# Single and double replacements in a minibinder against a class C beta-lactamase family peptidase

The target was a CubicO group peptidase (beta-lactamase class C family) from Hyphomicrobiales, possibly a single domain of it.

Target sequence: MTDLLDGQVSLSLGGDAFTLAPTLGAAMALCRAHQSFGALIDKLEAYDLPAAIDVTRAGIGLPAPGDLDARVYAAGVMNIAPDLIRFVILLANGGRSPKAEAEDKPGSRPFDA

Starting binder sequence: PERYRVWVYPDGGNLDIFVRRLSDGSIESFAVPAPDVKDTPAQVRDFSDEPPPVVFPFPTKDGRSEARVAVYLDDDGRLRVRRLN

Folding the sequences together gives this model.
């Protein structure tokens, strides 16, 4: 059972679970390597394997498995990209998950057309 | 008209929702309580401010229905999220 702290993402690579931690160090490394979080998201949506590896490595931190590149490739970028994109978005949000929206909206009808 | 990309992630009793405005890359984030929703893969859709809304269906854990979650712009142009049922 994996207990995740706020902003952490669980990533499965070949049945092994890894925790991606949204640290300042990860954010800085990824922005240095990929210009911006926006550019990085675009790469992940395009299934850029080197970008997927960079995000995974930055999220795991040290120590990382020596065969991480091979594990990411074998897991399939198309399969893991949604989790990696979520992680990058959390980094862009300062490492925090979204807060719950209030359900009451004055005078609003909840799309009952 | 503004274009947006929306990701919705089921996450242990919540739906975590991220909306990216494509013109400048800014992201707003939301969470919708949804304890009855099955843990399924994320859904991704684009929408513009015409026509609203975009609606995401998520199967419930009991398999008998769908949670229907809307992402839209209110009259002031602010992003909102709401479960319809």
């Amino acid at each position: 059972m994996t207990d995740l702290l706020d902003g952490q993402v669980s990533l499965s690579l070949g049945g092994d679970a890894f925790t991606l931690a949204p640290t300042l160090g990860a954010a800085m490394a990824l922005c240095r390597a990929h210009q911006s979080f926006g550019a990085l998201i675009d790469k992940l949506e395009a299934y850029d394997l080197p970008a997927a590896i960079d995000v995974t490595r930055a999220g795991i931190g040290l120590p990382a498995p020596g065969d991480l590149d091979a594990r990411v490739y074998a897991a399939g970028v198309m399969n893991i990209a949604p989790d990696l994109i979520r992680f990058v978005i959390l980094l862009a949000n300062g490492g925090r998950s979204p807060k719950a929206e209030a359900e009451d909206k004055p005078g609003s009808r909840p799309f009952d057309a | 008209p503004e274009r947006y990309r929306v990701w919705v992630y089921p996450d242990g009793g919540n739906l975590d929702i991220f909306v990216r405005r494509l013109s400048d890359g800014s992201i707003e984030s939301f969470a919708v309580p949804a304890p009855d929703v099955k843990d399924t893969p994320a859904q991704v859709r684009d929408f513009s401010d015409e026509p609203p809304p975009v609606v995401f269906p998520f199967p419930t854990k009991d398999g008998r229905s769908e949670a229907r979650v809307a992402v839209y712009l209110d009259d002031d142009g602010r992003l909102r999220v709401r479960r319809l049922n």

All structures and changes in binding described here came from computation, and none was measured.

1. The replacement Y to A at position 9 scored far below the starting design, which remained the running best. On the binder's first strand, Y9 had rested against the target's helical residues P82 and R86 and hydrogen-bonded to their backbone. The model could not place the mutant with confidence. Alanine has neither the ring nor the hydroxyl, so it probably left this patch uncovered.

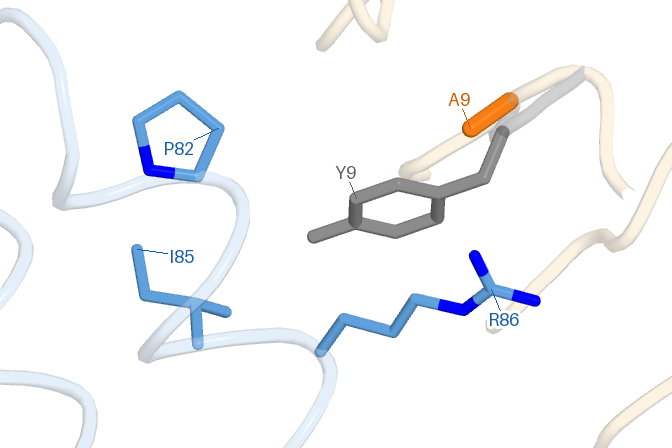
Y to A at position 9, overlaid on the earlier pose near target P82, I85 and R86, with the old side chain gray, the new one orange and target residues blue. In every panel, a dashed line is a polar contact in that particular model; the text follows the consensus of the predictions, so the two can differ.

2. With W to M at position 7, the binder was predicted to bind much worse, and the mutant was dropped. W7, also on the first strand, had covered the target's I41, I85 and I89. No reliable pose emerged with methionine. Although it is hydrophobic too, its thin, flexible chain probably could not span these isoleucines as a broad indole ring did.

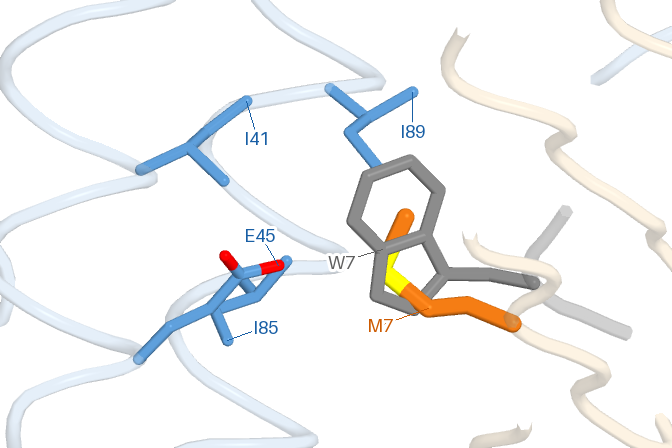
W to M at position 7, with target I41, E45, I85 and I89.

3. Changing Y to V at position 72 was predicted to be neutral, so the running best stayed the same. Y72, on the binder's sixth strand, had leaned against F111 near the end of the target chain. Valine made no lasting contact, and the pose shifted. That aromatic pairing apparently contributed little.

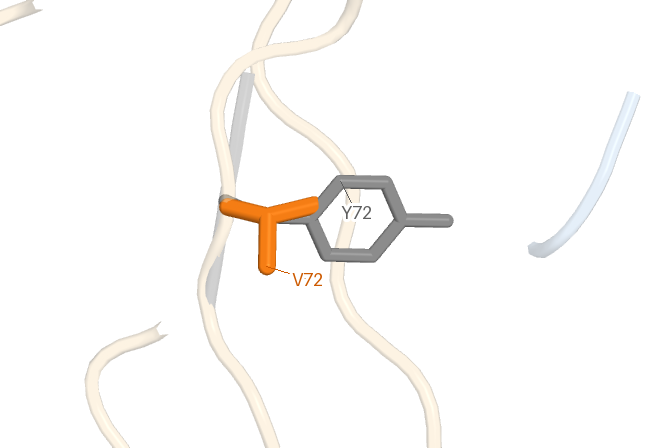
Y to V at position 72, with the old binder overlaid on the new pose and no target residue near enough to draw.

4. A double mutant, P to R at position 33 and D to A at position 75, outperformed the starting design in silico and became the running best. P33, on the binder's third strand, had sat against target A100, which the arginine only grazed in a shifted pose. Position 75, in a loop, had no persistent target contact before or after. The contacts did not explain the gain, and neither replacement could be credited alone.

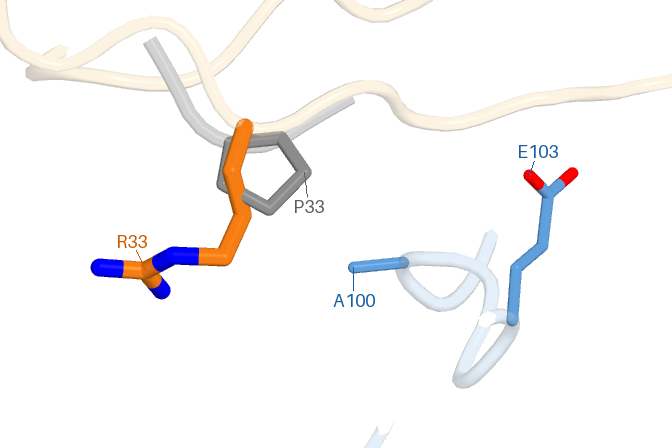
P to R at position 33, with target A100 and E103.

5. D to R at position 16, together with F to E at position 30, made the binder far less likely to bind, by the model, and neither was kept. D16, on the second strand, had formed a salt bridge with target R86 and lain against P98, while F30, on the third, had only brushed P98. The mutant had no dependable pose. Placing a positive charge opposite R86 was a plausible cause, but the glutamate may also have contributed.

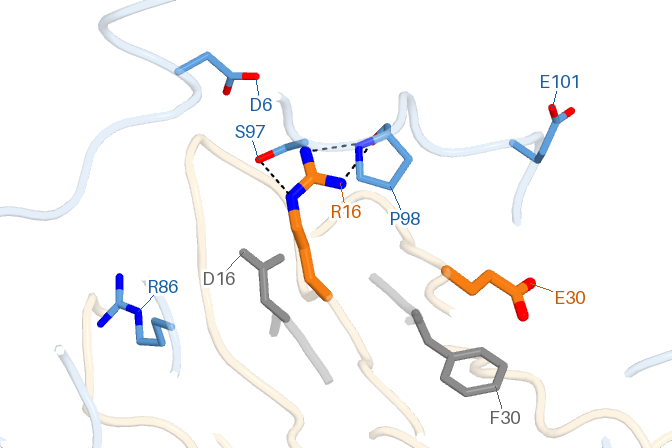
D to R at position 16 and F to E at position 30, with target D6, R86, S97, P98 and E101.

6. The mutant with Y to W at position 9 underperformed the running best in silico and was set aside. Y9 had contacted target P82 and R86 and hydrogen-bonded to the P82 backbone. In a shifted pose, tryptophan lay against R86 and I89 but lost both the contact and the bond with P82. Taken with the larger loss for alanine, this suggested that an aromatic ring helped here and that tyrosine's shape and hydroxyl suited the site better.

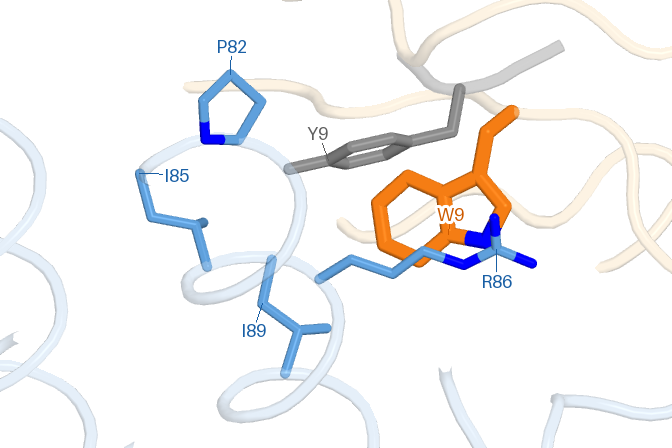
Y to W at position 9, with target P82, I85, R86 and I89.

7. R to Y at position 20 was predicted to be strongly deleterious and was not carried forward. From the binder's second strand, R20 had made a salt bridge with target D42 and a hydrogen bond to the backbone of G38. The model found no convincing pose for the mutant. Tyrosine can donate a hydrogen bond, but it lacks the positive charge that this acidic stretch of helix seemed to call for.

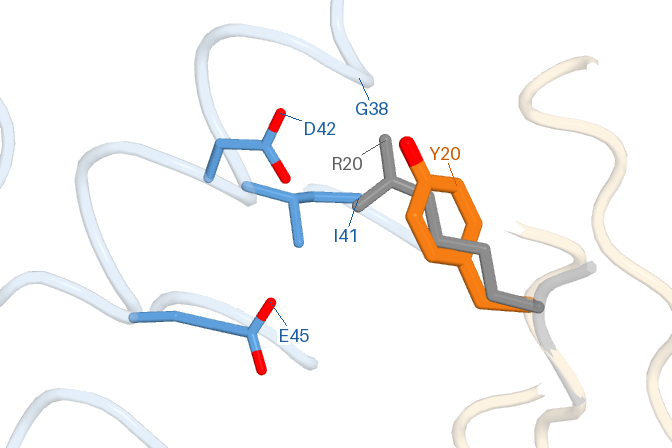
R to Y at position 20, overlaid on the earlier pose near target G38, I41, D42 and E45.

8. Replacing A with Q at position 31 gave a mutant that scored below the running best, and alanine was retained. A31, on the third strand, had fitted against the target loop at P98, K99 and A100. Glutamine kept P98 and A100 and the mutant made a backbone-to-backbone hydrogen bond with target E101, but the K99 contact disappeared and the pose moved. A small side chain may have let the loop lie more snugly along the strand.

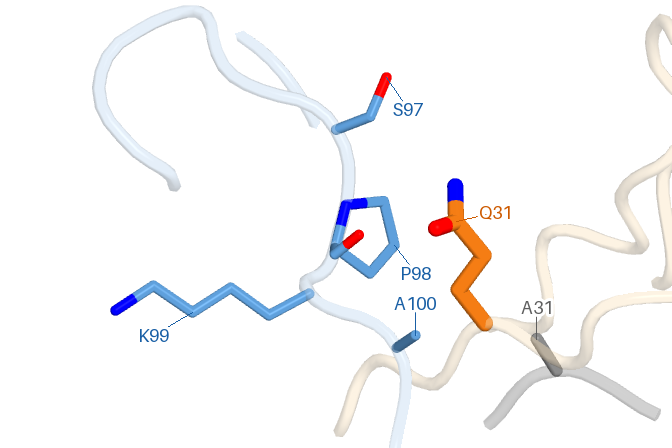
A to Q at position 31, with target S97, P98, K99 and A100.

9. After I to M at position 27, the binder was predicted to bind worse, leaving the running best unchanged. Both side chains reached from the third strand to target I89. However, the pose shifted, and binder R5 lost its close packing against target E45. The stiffer, branched isoleucine may have held the binder in a better position than methionine could.

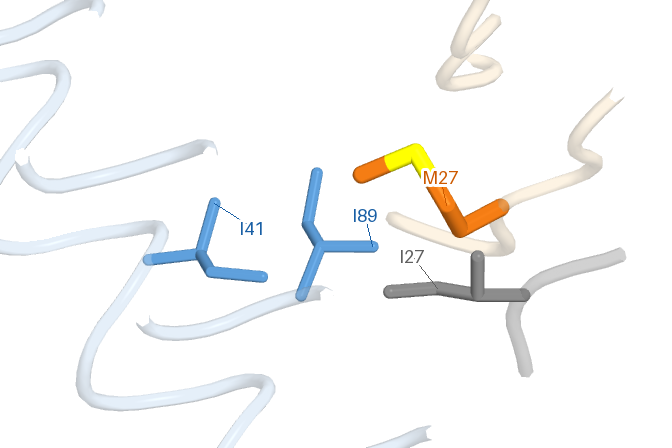
I to M at position 27, with target I41 and I89.

10. P to V at position 53 was predicted to be beneficial, and this mutant took over as the running best. P53, on the binder's fifth strand, had touched target F111 in the starting design but by now had no consistent target contact, and neither did valine. The contacts therefore offered no explanation. Valine generally suits a beta strand better than proline does, so the benefit may have arisen within the binder's own fold.

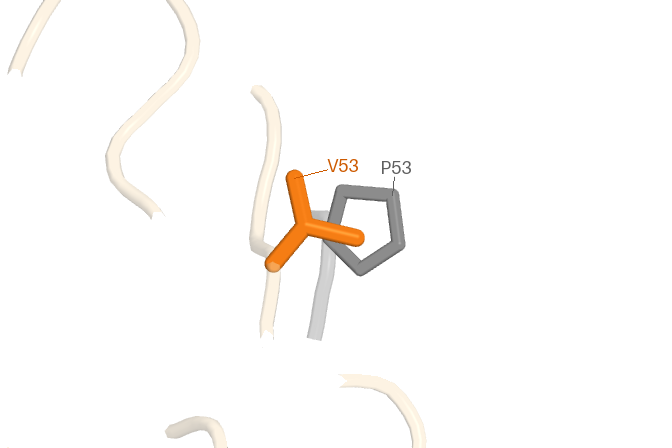
P to V at position 53, with no target residue near enough to draw.

11. Combining R to Y at position 5 with F to S at position 30 produced a mutant that scored far below the running best and was discarded. R5, on the first strand, had formed a salt bridge with target E45, whereas F30 had made only glancing contact with target P98. The mutant could not be positioned reliably. Losing the charge pair was a likely cause, though this mutant could not separate it from the loss of the phenylalanine.

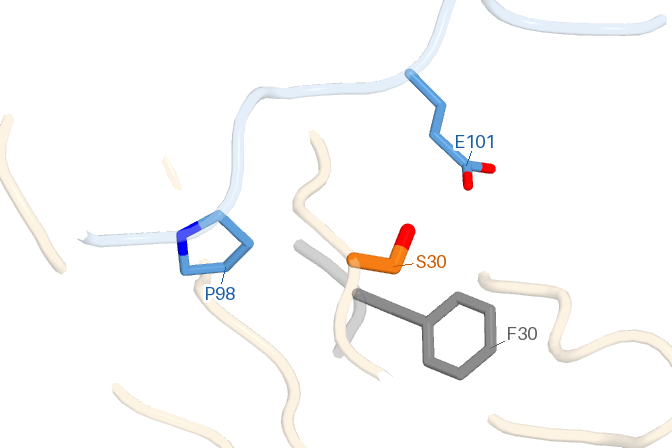
F to S at position 30, with target P98 and E101.

12. R to A at position 5 left the binder much less likely to bind, by the model, so the arginine stayed. Alanine could not make the salt bridge to target E45, and no trustworthy pose was obtained. Because F30 was intact this time, removing R5 was enough on its own for a large predicted loss. Both replacements tried here were consistent with a need for positive charge opposite E45.

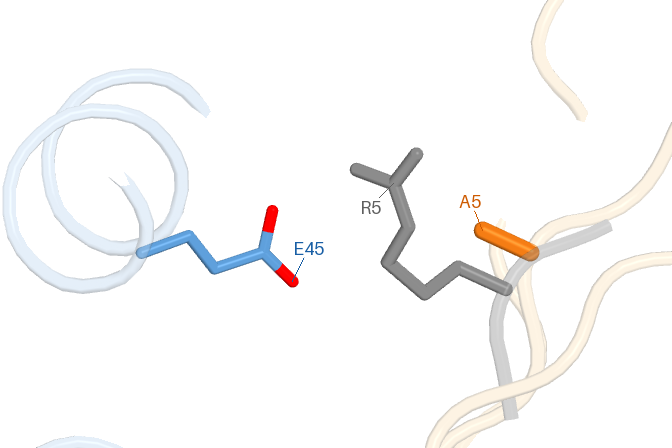
R to A at position 5, with target E45.

13. With S to L at position 29, the mutant far outperformed the running best in silico and replaced it. S29, on the third strand, had touched only target P98. Leucine kept that contact and also reached I89 and N93 on the neighboring helix. The pose shifted, and binder F18 gained a contact with target R86. The larger, nonpolar side chain probably filled space between the target's helix and loop that serine had left open.

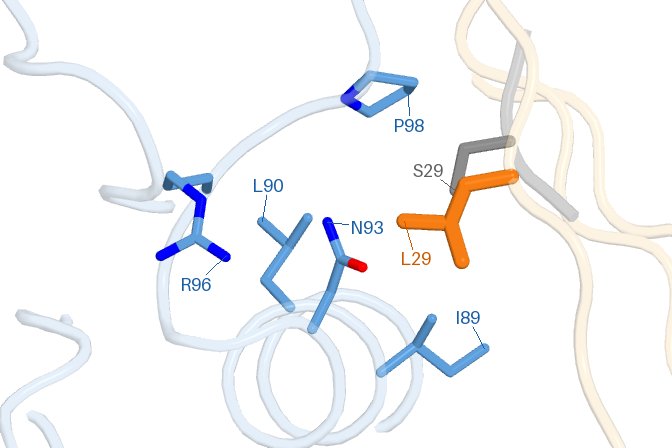
S to L at position 29, with target I89, L90, N93, R96 and P98.

14. V to L at position 32 scored about level with the running best and was not adopted. V32, on the third strand, had just skimmed target A100. Leucine brushed A100, E101 and D104, while binder A31 lost its contact with target K99. Such light touches at the edge of the interface seemed to matter little.

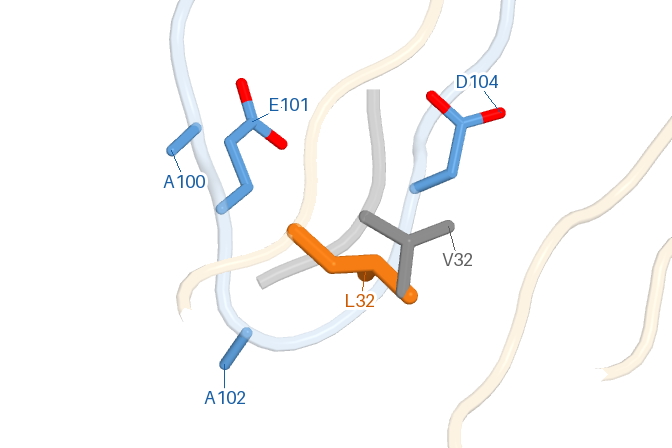
V to L at position 32, with target A100, E101, A102 and D104.

15. W to M at position 7, now made in the binder carrying L29, was predicted to be highly deleterious and was rejected. W7 had still been lying across target I41, I85 and I89, and the methionine mutant again lacked a credible pose. The replacements gathered since mutant 2 evidently did not compensate for losing the large ring.

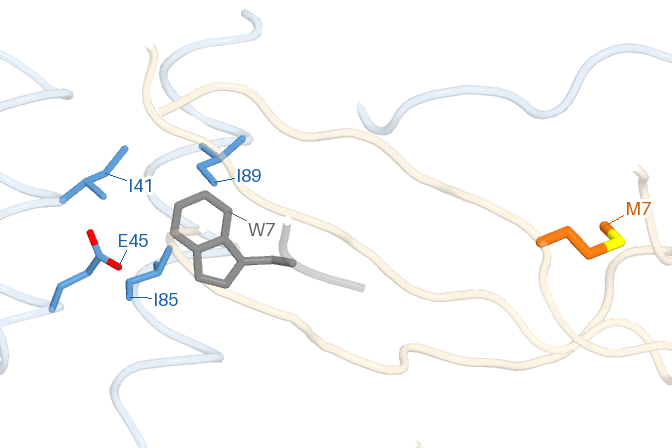
W to M at position 7, overlaid on the earlier pose near target I41, E45, I85 and I89.

16. Exchanging R for P at position 20 gave a binder predicted to bind far worse, and the running best stood. By this stage R20 had salt bridges with target D42 and E45, lay along I41 and hydrogen-bonded to the G38 backbone. The model could not settle on a pose with proline. As with tyrosine, the missing charge was a probable cause, and proline may also have distorted the strand.

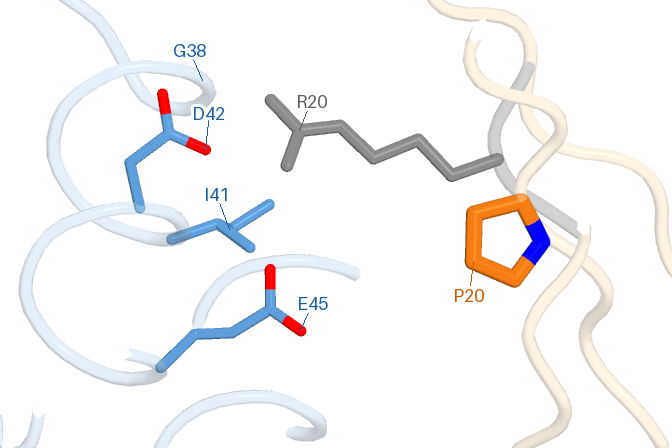
R to P at position 20, overlaid on the earlier pose near target G38, I41, D42 and E45.

17. The pair F to E at position 18 and F to V at position 30 underperformed by a wide margin in silico and was not kept. F18, on the second strand, had nestled among target R86, I89, L90 and P98, while F30 had only grazed P98. The mutant's placement was uncertain. Burying a carboxylate against this largely nonpolar surface was probably costly. However, every mutant that changed F30 fared badly and none changed it alone, so its share remained unknown.

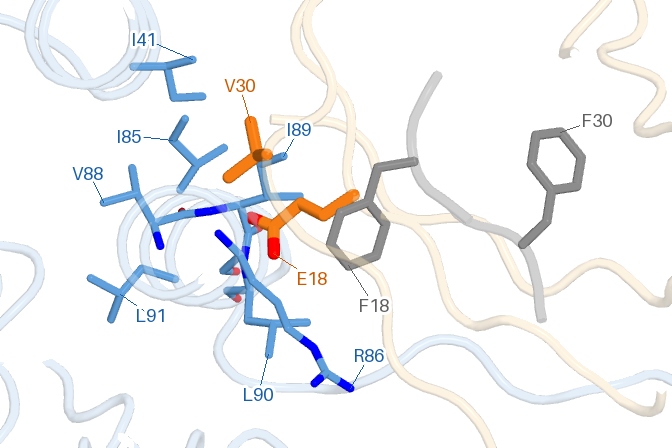
F to E at position 18 and F to V at position 30, overlaid on the earlier pose near target I41, I85, R86, V88, I89, L90 and L91.

The best design overall was mutant 13, which carried S to L at position 29, P to R at position 33, P to V at position 53 and D to A at position 75. It was predicted to bind far better than the starting design, with a confidently modelled interface.

Final binder sequence: PERYRVWVYPDGGNLDIFVRRLSDGSIELFAVRAPDVKDTPAQVRDFSDEPPVVVFPFPTKDGRSEARVAVYLDADGRLRVRRLN

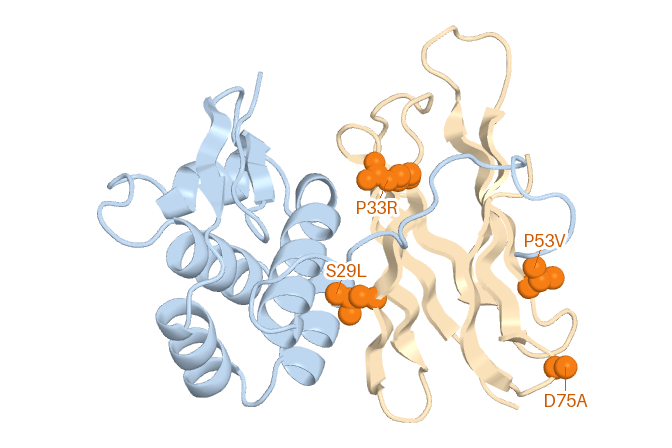
The whole final complex, with the target pale blue, the binder pale orange and the side chains that differ from the start as orange spheres.

For this target, the predictions favored a hydrophobic center presented by the binder's first three strands. It comprised a broad tryptophan at position 7 over target I41, I85 and I89, a branched isoleucine at 27 against I89, and a leucine at 29 between I89, N93 and P98. Phenylalanine at 18 belonged to the same center, although it was never tested alone. Beside these, the model preferred tyrosine at 9, bonded to the target's P82 backbone, and a small alanine at 31 against the P98 to A100 loop.

Around that center, the predictions favored complementary charges, with binder arginines at 5 and 20 facing the target's acidic D42 and E45. Binder D11 and D16 paired with target R86, though D11 was never varied and D16 only in a double mutant. The changes to avoid, by the model, were removing either arginine, shrinking the aromatics at 7 or 9, putting tryptophan at 9 or methionine at 27, and enlarging 31 to glutamine. More tentatively, so were a positive charge at 16, a negative charge at 18 and the loss of F30. Positions 32 and 72 tolerated the replacements tried, and valine at 53 was favored without any lasting contact with the target.